Scientist: The target is a DUF2591 domain-containing protein from Pseudomonas.

Target sequence: MNLVEVKTADLVGAALDWAVAIAVGCQEISATSAGVTCIYGMPDGDTCWTNLYQPSTDWSHGGPLIEKYRVDLILERDGLVGAYLNDEEGYPQTDDSYGPTQLIAACRAIVAHKIGDTVSVPKELLS

Starting minibinder: NKEEKEILEEIEKILFDETGILIDYYNYVKAKGGENAEEKLELTKKIVRKINELLELAKELKEKA

Backbone model:
């Protein structure tokens, strides 16, 4: 598997979904032409194995992450959303991340916090 | 050549379809529980890991086609 380093702020689609899976500790993470396969956590503490993990576009995957990581969303303007994480006491713990949608902004914020400003992603997910 | 790549793409499809079936089995066993549930889940993960290794080899072979 060939990995390519990408700026977190530039991540979209399956590459962003991959980075989220790594950042949040999903198990059995693999990349296919269809996208990201992994075992991900659900709000009740149980897990689910999916062959298409899409937290950056699917609210059923991304919404629980917004809750878990206490993400605040800033609806700046059409096509621009800010996001940052809060600690358990409600104080901001990260700088802002940005994206064209709430899920993309939130996912980028989580990846930036857990991994950093760059991420290694499989080359096949960038095309 | 093109014919070789088409054959190997068919192999990749078959292997990928098998992972989907095993993922469905995993989720079924996890929801149902029962006798040997943890052993079934662990073996299913191992089988999927092996299929993923075969997919990587098939991709390498396709690159040489």
């Amino acid at each position: 598997m060939n990995l390519v380093e990408v700026k977190t702020a530039d991540l979209v689609g399956a590459a962003l979904d991959w980075a989220v899976a790594i950042a949040v500790g999903c198990q059995e993470i693999s990349a296919t032409s269809a996208g990201v396969t992994c075992i991900y956590g659900m709000p009740d503490g149980d897990t689910c194995w999916t062959n298409l993990y899409q937290p950056s576009t699917d609210w059923s995957h991304g919404g629980p992450l917004i809750e878990k990581y206490r993400v605040d969303l800033i609806l700046e303007r059409d096509g621009l959303v800010g996001a940052y994480l809060n600690d358990e006491e409600g104080y901001p713990q990260t700088d802002d991340s940005y994206g064209p949608t709430q899920l993309i902004a939130a996912c980028r914020a989580i990846v930036a916090h857990k991994i950093g400003d760059t991420v290694s992603v499989p080359k096949e997910l960038l095309s | 050549n093109k014919e070789e790549k088409e054959i190997l793409e068919e192999i990749e499809k078959i292997l990928f379809d098998e992972t989907g079936i095993l993922i469905d089995y995993y989720n079924y066993v996890k929801a149902k529980g029962g006798e040997n549930a943890e052993e079934k889940l662990e073996l299913t993960k191992k089988i999927v890991r092996k299929i993923n290794e075969l997919l990587e080899l098939a991709k390498e072979l396709k690159e040489k086609a």

Colleague: All structures and binding outcomes here are predictions from a computed interface, not measurements.

Scientist: The first round is L57K, on the binder's second helix. The leucine has no steady contact with the target. What happens?

Colleague: Predicted binding is improved, and this becomes the baseline. The lysine makes no steady contact either, though binder F16 now rests against target N51. Any benefit seems indirect.

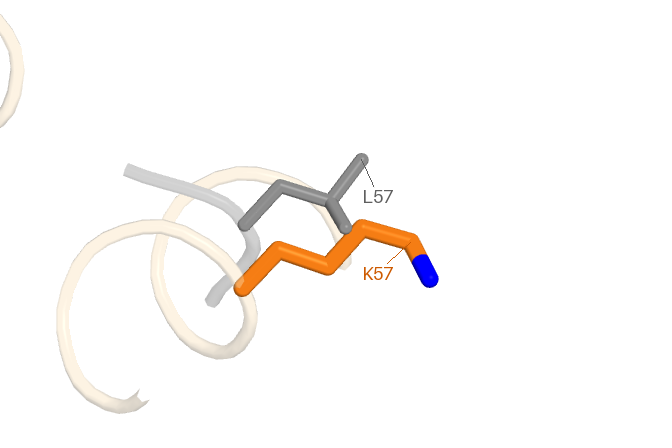
L57K has no target residue close enough to draw; close-ups show old side chains in gray, new ones in orange and target residues in blue. Each close-up shows one of several predicted models, with close polar atoms joined by dashes; the discussion ignores those that don't recur across predictions.

Scientist: What about K59A, on the same helix? That lysine forms a salt bridge with target E124.

Colleague: It is predicted to destabilize the complex, so the lysine stays. Alanine loses touch with the target, and a new hydrogen bond from binder N52 to target S30 apparently cannot compensate. Position 59 probably needs a side chain with reach.

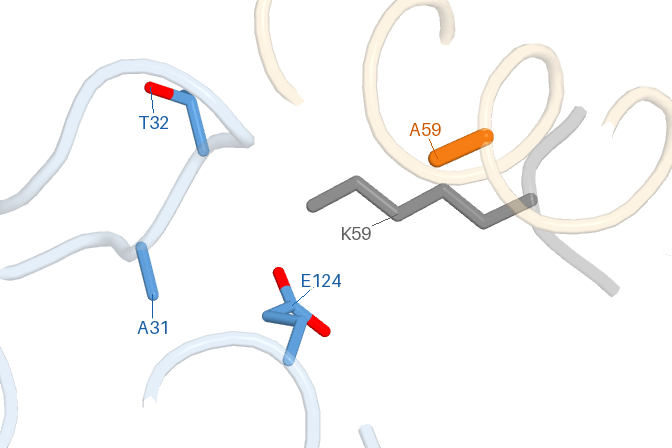
K59A is shown with target A31, T32 and E124.

Scientist: Next come I7K, N52L and K59W together. I7 has no steady target contact, N52 grazes target S30, and K59 has its salt bridge.

Colleague: This design is expected to be a stronger binder, and all three edits enter the baseline. K7 stays off the interface, L52 packs against target S30, and W59 spreads over target A31, T32, S33 and E124. A like-charge approach between binder E56 and target E124 also disappears. Broader packing may outweigh the lost salt bridge, but no edit can take the credit alone.

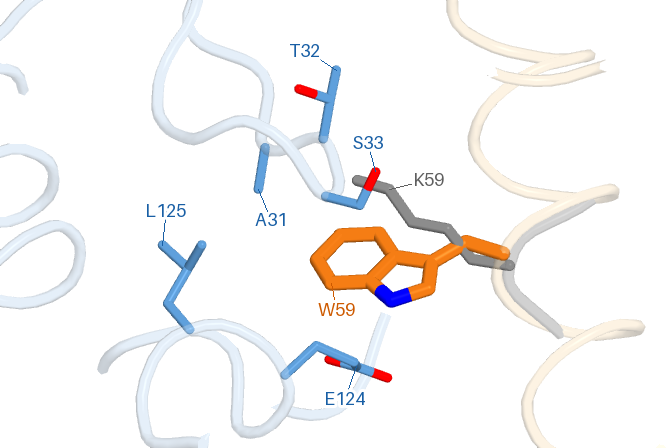
K59W is shown with target A31, T32, S33, E124 and L125, with the old binder laid onto the new pose.

Scientist: And I23L, in the first helix? The isoleucine lies against target W49, T50 and N51.

Colleague: It is predicted to stabilize the complex and is carried forward. Leucine keeps the same partners, but its surroundings adjust. Binder F16 gains a backbone hydrogen bond with target N51, and binder L52 and L55 meet target T37 and T32, respectively. Some packing by binder N27 and K45 is lost. Leucine branches farther from the backbone, which may let the helices settle better.

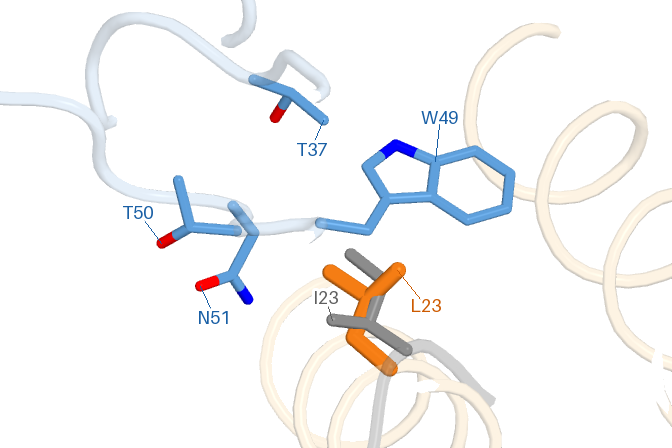
I23L is shown with target T37, W49, T50 and N51.

Scientist: How does V48I fare? This second-helix valine packs against target W49.

Colleague: Predicted binding is essentially unchanged, and the baseline keeps valine. Isoleucine touches the same tryptophan, while binder F16 loses its backbone hydrogen bond. There seems to be room for an extra methyl group but little reward.

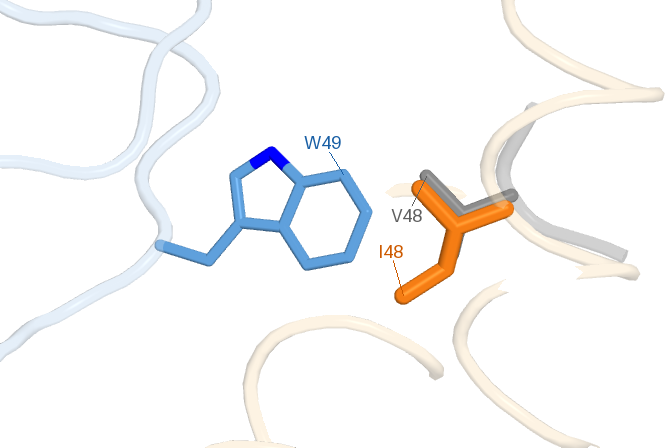
V48I is shown with target W49.

Scientist: Now W59R. In the baseline, the tryptophan covers target A31, T32, S33, E124 and L125.

Colleague: The variant is predicted to bind more weakly, so tryptophan stays. Arginine forms a salt bridge with target E124 but gives up the rest of the patch. Binder E12 also loses a hydrogen bond to target S33, and binder L55 leaves target T32. This suggests that a broad ring is worth more here than a matching charge.

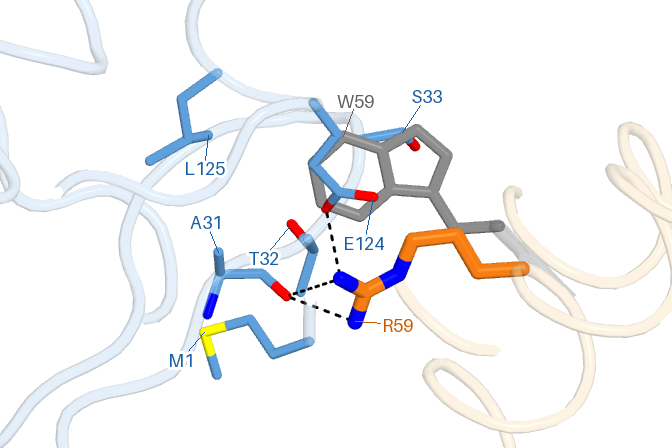
W59R is shown with target M1, A31, T32, S33, E124 and L125.

Scientist: What does V48W do, replacing the valine that touches target W49?

Colleague: Predicted binding is greatly reduced, and the edit is dropped. No reliable bound arrangement emerges, so there are no contacts to interpret. A site that accepts valine or isoleucine may simply lack space for a double ring.

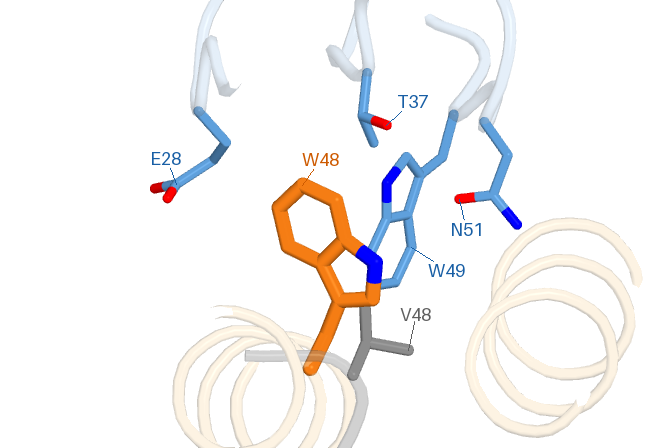
V48W is shown with target E28, T37, W49 and N51.

Scientist: This round combines F16V, L52Q and E63D. F16 packs against target A34 and N51 and has the backbone hydrogen bond. Binder L52 touches target T37, and E63 has no steady partner.

Colleague: The result is expected to be a much weaker binder, and the baseline stands. V16 touches target T32 instead of its former partners. Q52 hydrogen-bonds to target S30 and the backbone of A31, while D63 makes no steady contact. Binder E12 and W59 both lose target S33. The new polar bonds may not repay the lost packing, though the edits cannot be separated.

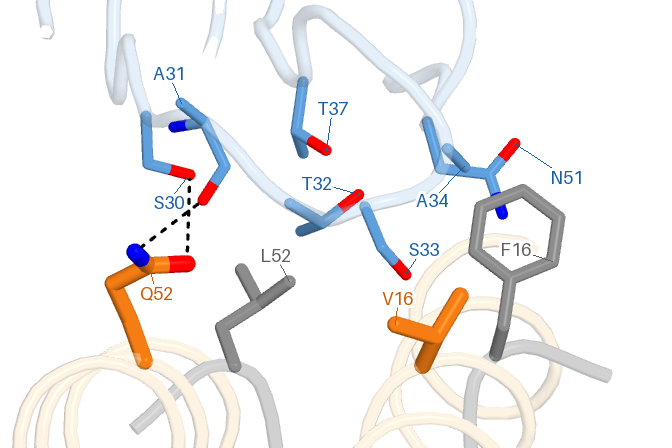
L52Q and F16V are shown with target S30, A31, T32, S33, A34, T37 and N51.

Scientist: What about F16H alone, putting a different ring where phenylalanine meets target A34 and N51?

Colleague: Predicted binding is reduced, so phenylalanine remains. Histidine keeps the same contacts, including the backbone hydrogen bond, so they don't explain the difference. Its smaller, more polar ring may be less favorable to bury.

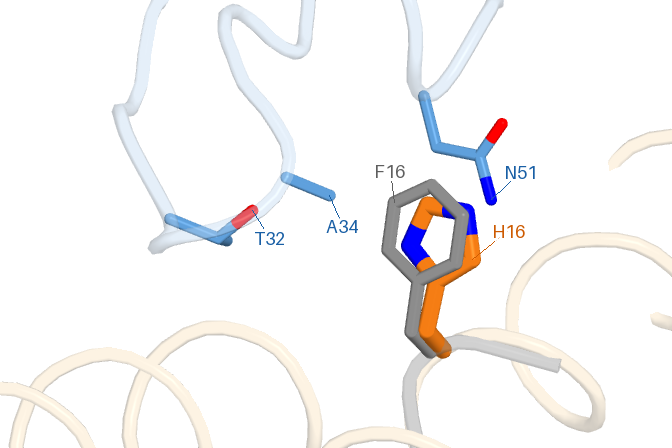
F16H is shown with target T32, A34 and N51.

Scientist: Next is L55I, where the second-helix leucine rests on target T32.

Colleague: It is predicted to destabilize the complex substantially and is not kept. Isoleucine still touches target T32, and binder T19 gains a hydrogen bond to target N51, but binder W59 loses target S33. Those changes hardly explain so large an effect. Branching next to the backbone may fit this helical site poorly.

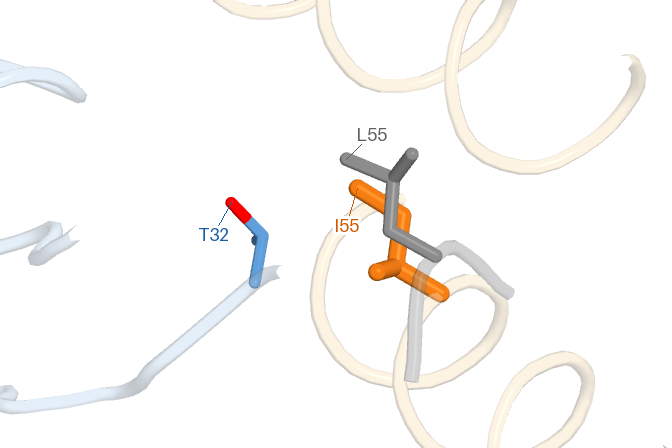
L55I is shown with target T32.

Scientist: And L55P, at that same contact with target T32?

Colleague: This variant is predicted to bind far more weakly, so leucine stays. The model finds no convincing placement on the target. Proline lacks the backbone hydrogen that a helix needs, and it probably distorts the segment carrying binder L52 and W59.

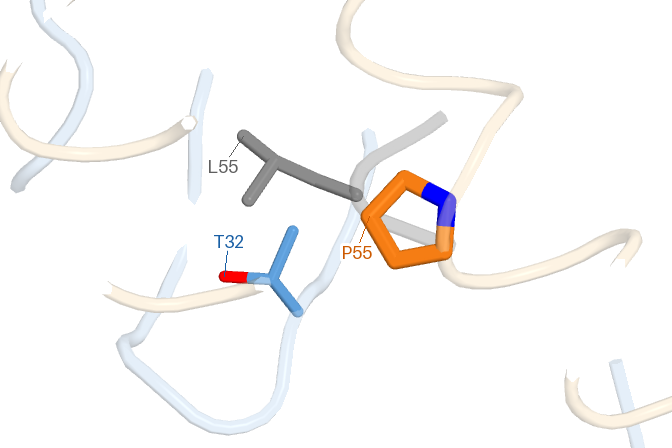
L55P is shown with target T32.

Scientist: What happens with T19R? This first-helix threonine only brushes target N51.

Colleague: Predicted binding is greatly improved, making this the new baseline. Arginine packs along target N51 and hydrogen-bonds to both it and target T37, while binder L52 moves from T37 to target S30. The long side chain and its hydrogen-bond donors probably engage polar groups that threonine can scarcely reach.

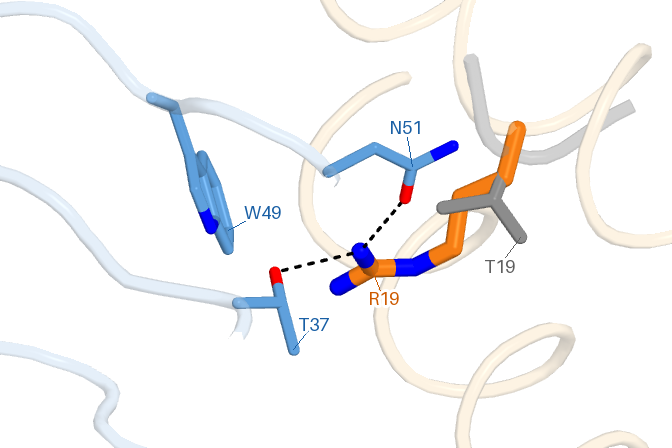
T19R is shown with target T37, W49 and N51.

Scientist: Now F16E, L23I and K46E together. F16 sits against target A34 and N51, L23 against target W49, T50 and N51, and K46 has no steady target contact.

Colleague: The combination is expected to be a far weaker binder and is set aside. It has no dependable docked structure. Putting a charge at the phenylalanine's packing site is a plausible cause, but this round cannot apportion blame.

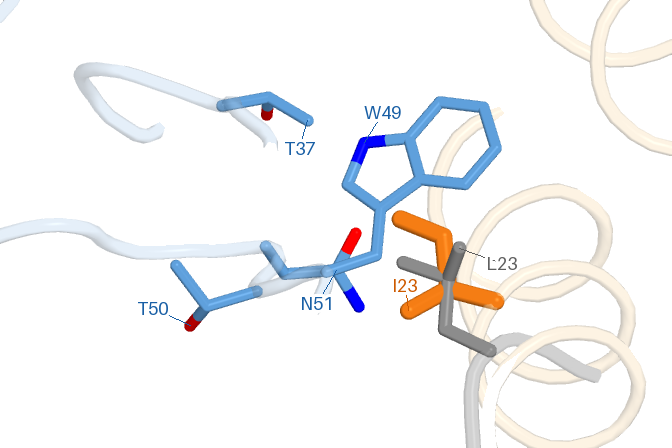
L23I is shown with target T37, W49, T50 and N51.

Scientist: What about F16E with G20A and W59Y? F16 has those same partners, G20 skims target N51, and W59 covers target M1, A31, T32, S33 and E124.

Colleague: Predicted binding is sharply reduced, leaving the baseline as it is. The binder shifts on the target. E16 only grazes target S33, and neither A20 nor Y59 holds a steady contact. Binder Y26, N27 and K30 gain packing, but E12 and R19 lose hydrogen bonds. Changing both aromatic residues may loosen that end of the interface, though tyrosine's own effect is unknown.

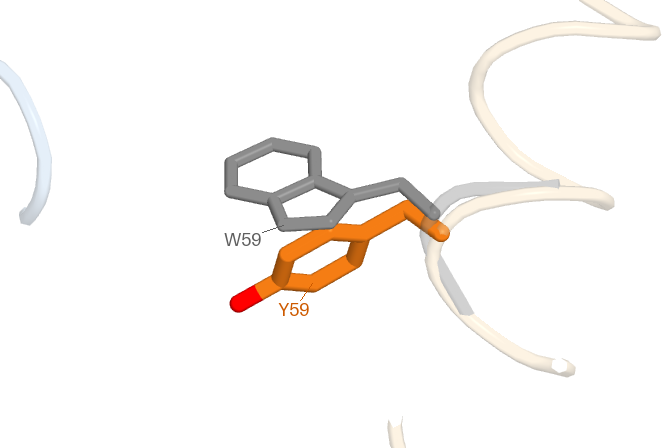
W59Y is shown with the old binder laid onto the new pose and no target residue close enough to draw.

Scientist: How about K30N? This first-helix lysine forms a salt bridge with target D46 and a hydrogen bond with target T47.

Colleague: The edit is predicted to destabilize the complex markedly, so lysine is retained. Asparagine hydrogen-bonds to target T47, including its backbone, but the salt bridge is gone. Despite some new packing elsewhere, binder F16 loses target N51 and binder R19 loses its bond to target T37. A long, positive side chain here may help position the whole helix.

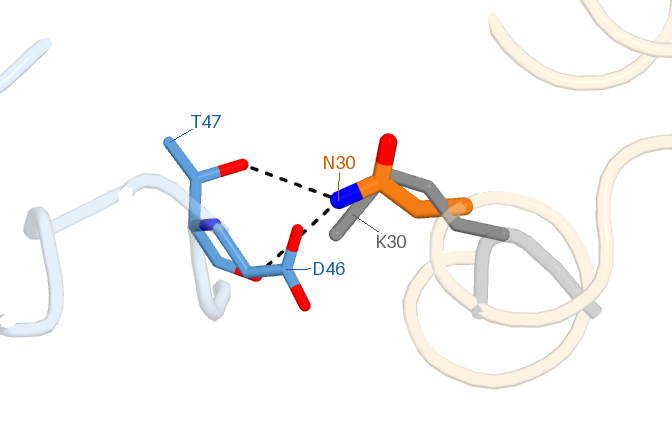
K30N is shown with target D46 and T47.

Scientist: And F16E by itself, replacing the ring against target A34 and N51?

Colleague: It is predicted to bind much more weakly, with no trustworthy bound structure, and is not adopted. This edit alone could therefore account for both earlier combinations containing it, although their other edits may also matter. Together with histidine, it suggests that the site prefers a nonpolar ring.

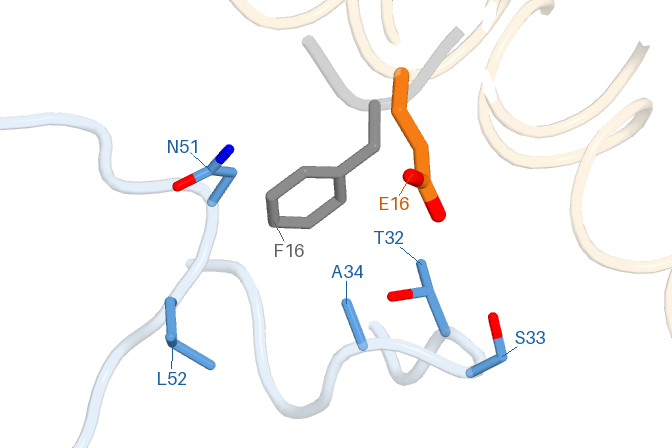
F16E is shown with target T32, S33, A34, N51 and L52.

Scientist: Next are L23I, R49K and L52N. Binder L23 packs against target W49, T50 and N51, R49 forms a salt bridge with target E28, and L52 touches target S30.

Colleague: Predicted binding is heavily reduced, and none is carried forward. I23 keeps its partners, but K49 barely reaches target E28, which pairs with binder K45 instead. N52 only skims target S30, T32 and T37. Binder R19 trades its hydrogen bond to target T37 for one to the N51 backbone. Several looser contacts may add up, and the earlier round at position 23 already favors leucine.

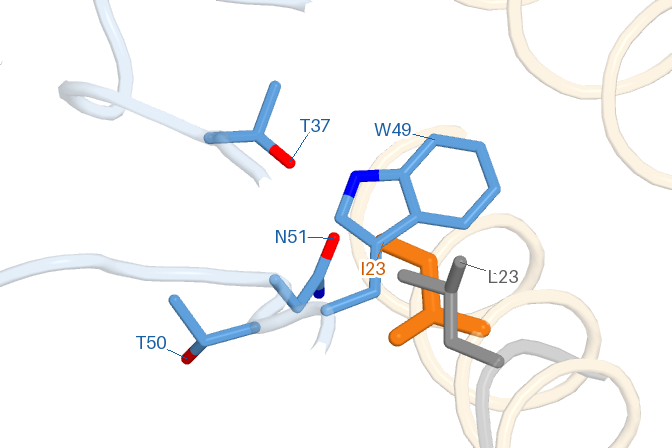
L23I is shown with target T37, W49, T50 and N51.

Scientist: Which design comes out best overall?

Colleague: The baseline carrying I7K, T19R, I23L, N52L, L57K and K59W. It has a confidently modeled interface and is predicted to bind far more tightly than the start.

Final sequence: NKEEKEKLEEIEKILFDERGILLDYYNYVKAKGGENAEEKLELTKKIVRKILELLEKAWELKEKA

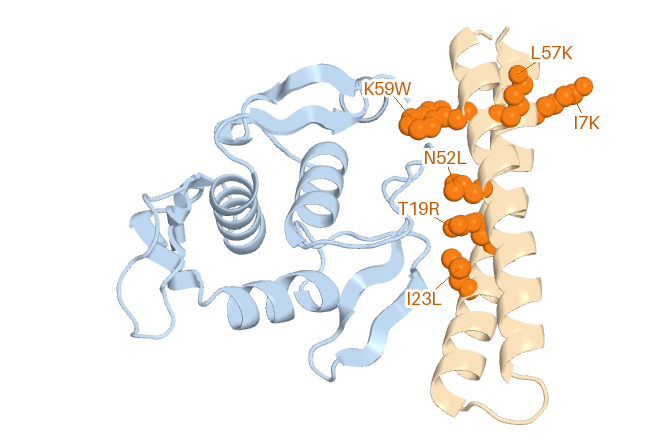
The final complex shows the target in pale blue, the binder in pale orange and side chains that differ from the start as orange spheres.

Scientist: So what does this target want from a binder?

Colleague: The predictions favor close packing around target W49 by binder L23, Y26, K45 and a modestly sized aliphatic residue at 48. Near target N51, they favor phenylalanine at 16 and a long hydrogen-bond donor, arginine, at 19. Along the target's S30 to S33 stretch, they favor leucine at 55, tryptophan at 59 and, less certainly, leucine at 52.

Binder K30 supplies a positive charge opposite target D46. The model also pairs binder R49 with target E28, E12 with target S33 and N27 with the backbone of target W49, though none of these is varied alone.

The predictions argue against polar or charged residues at 16, a bulky ring at 48, isoleucine at 23 or 55, and proline at 55. They also disfavor shortening K30 to asparagine or trading the broad packing of W59 for a salt bridge.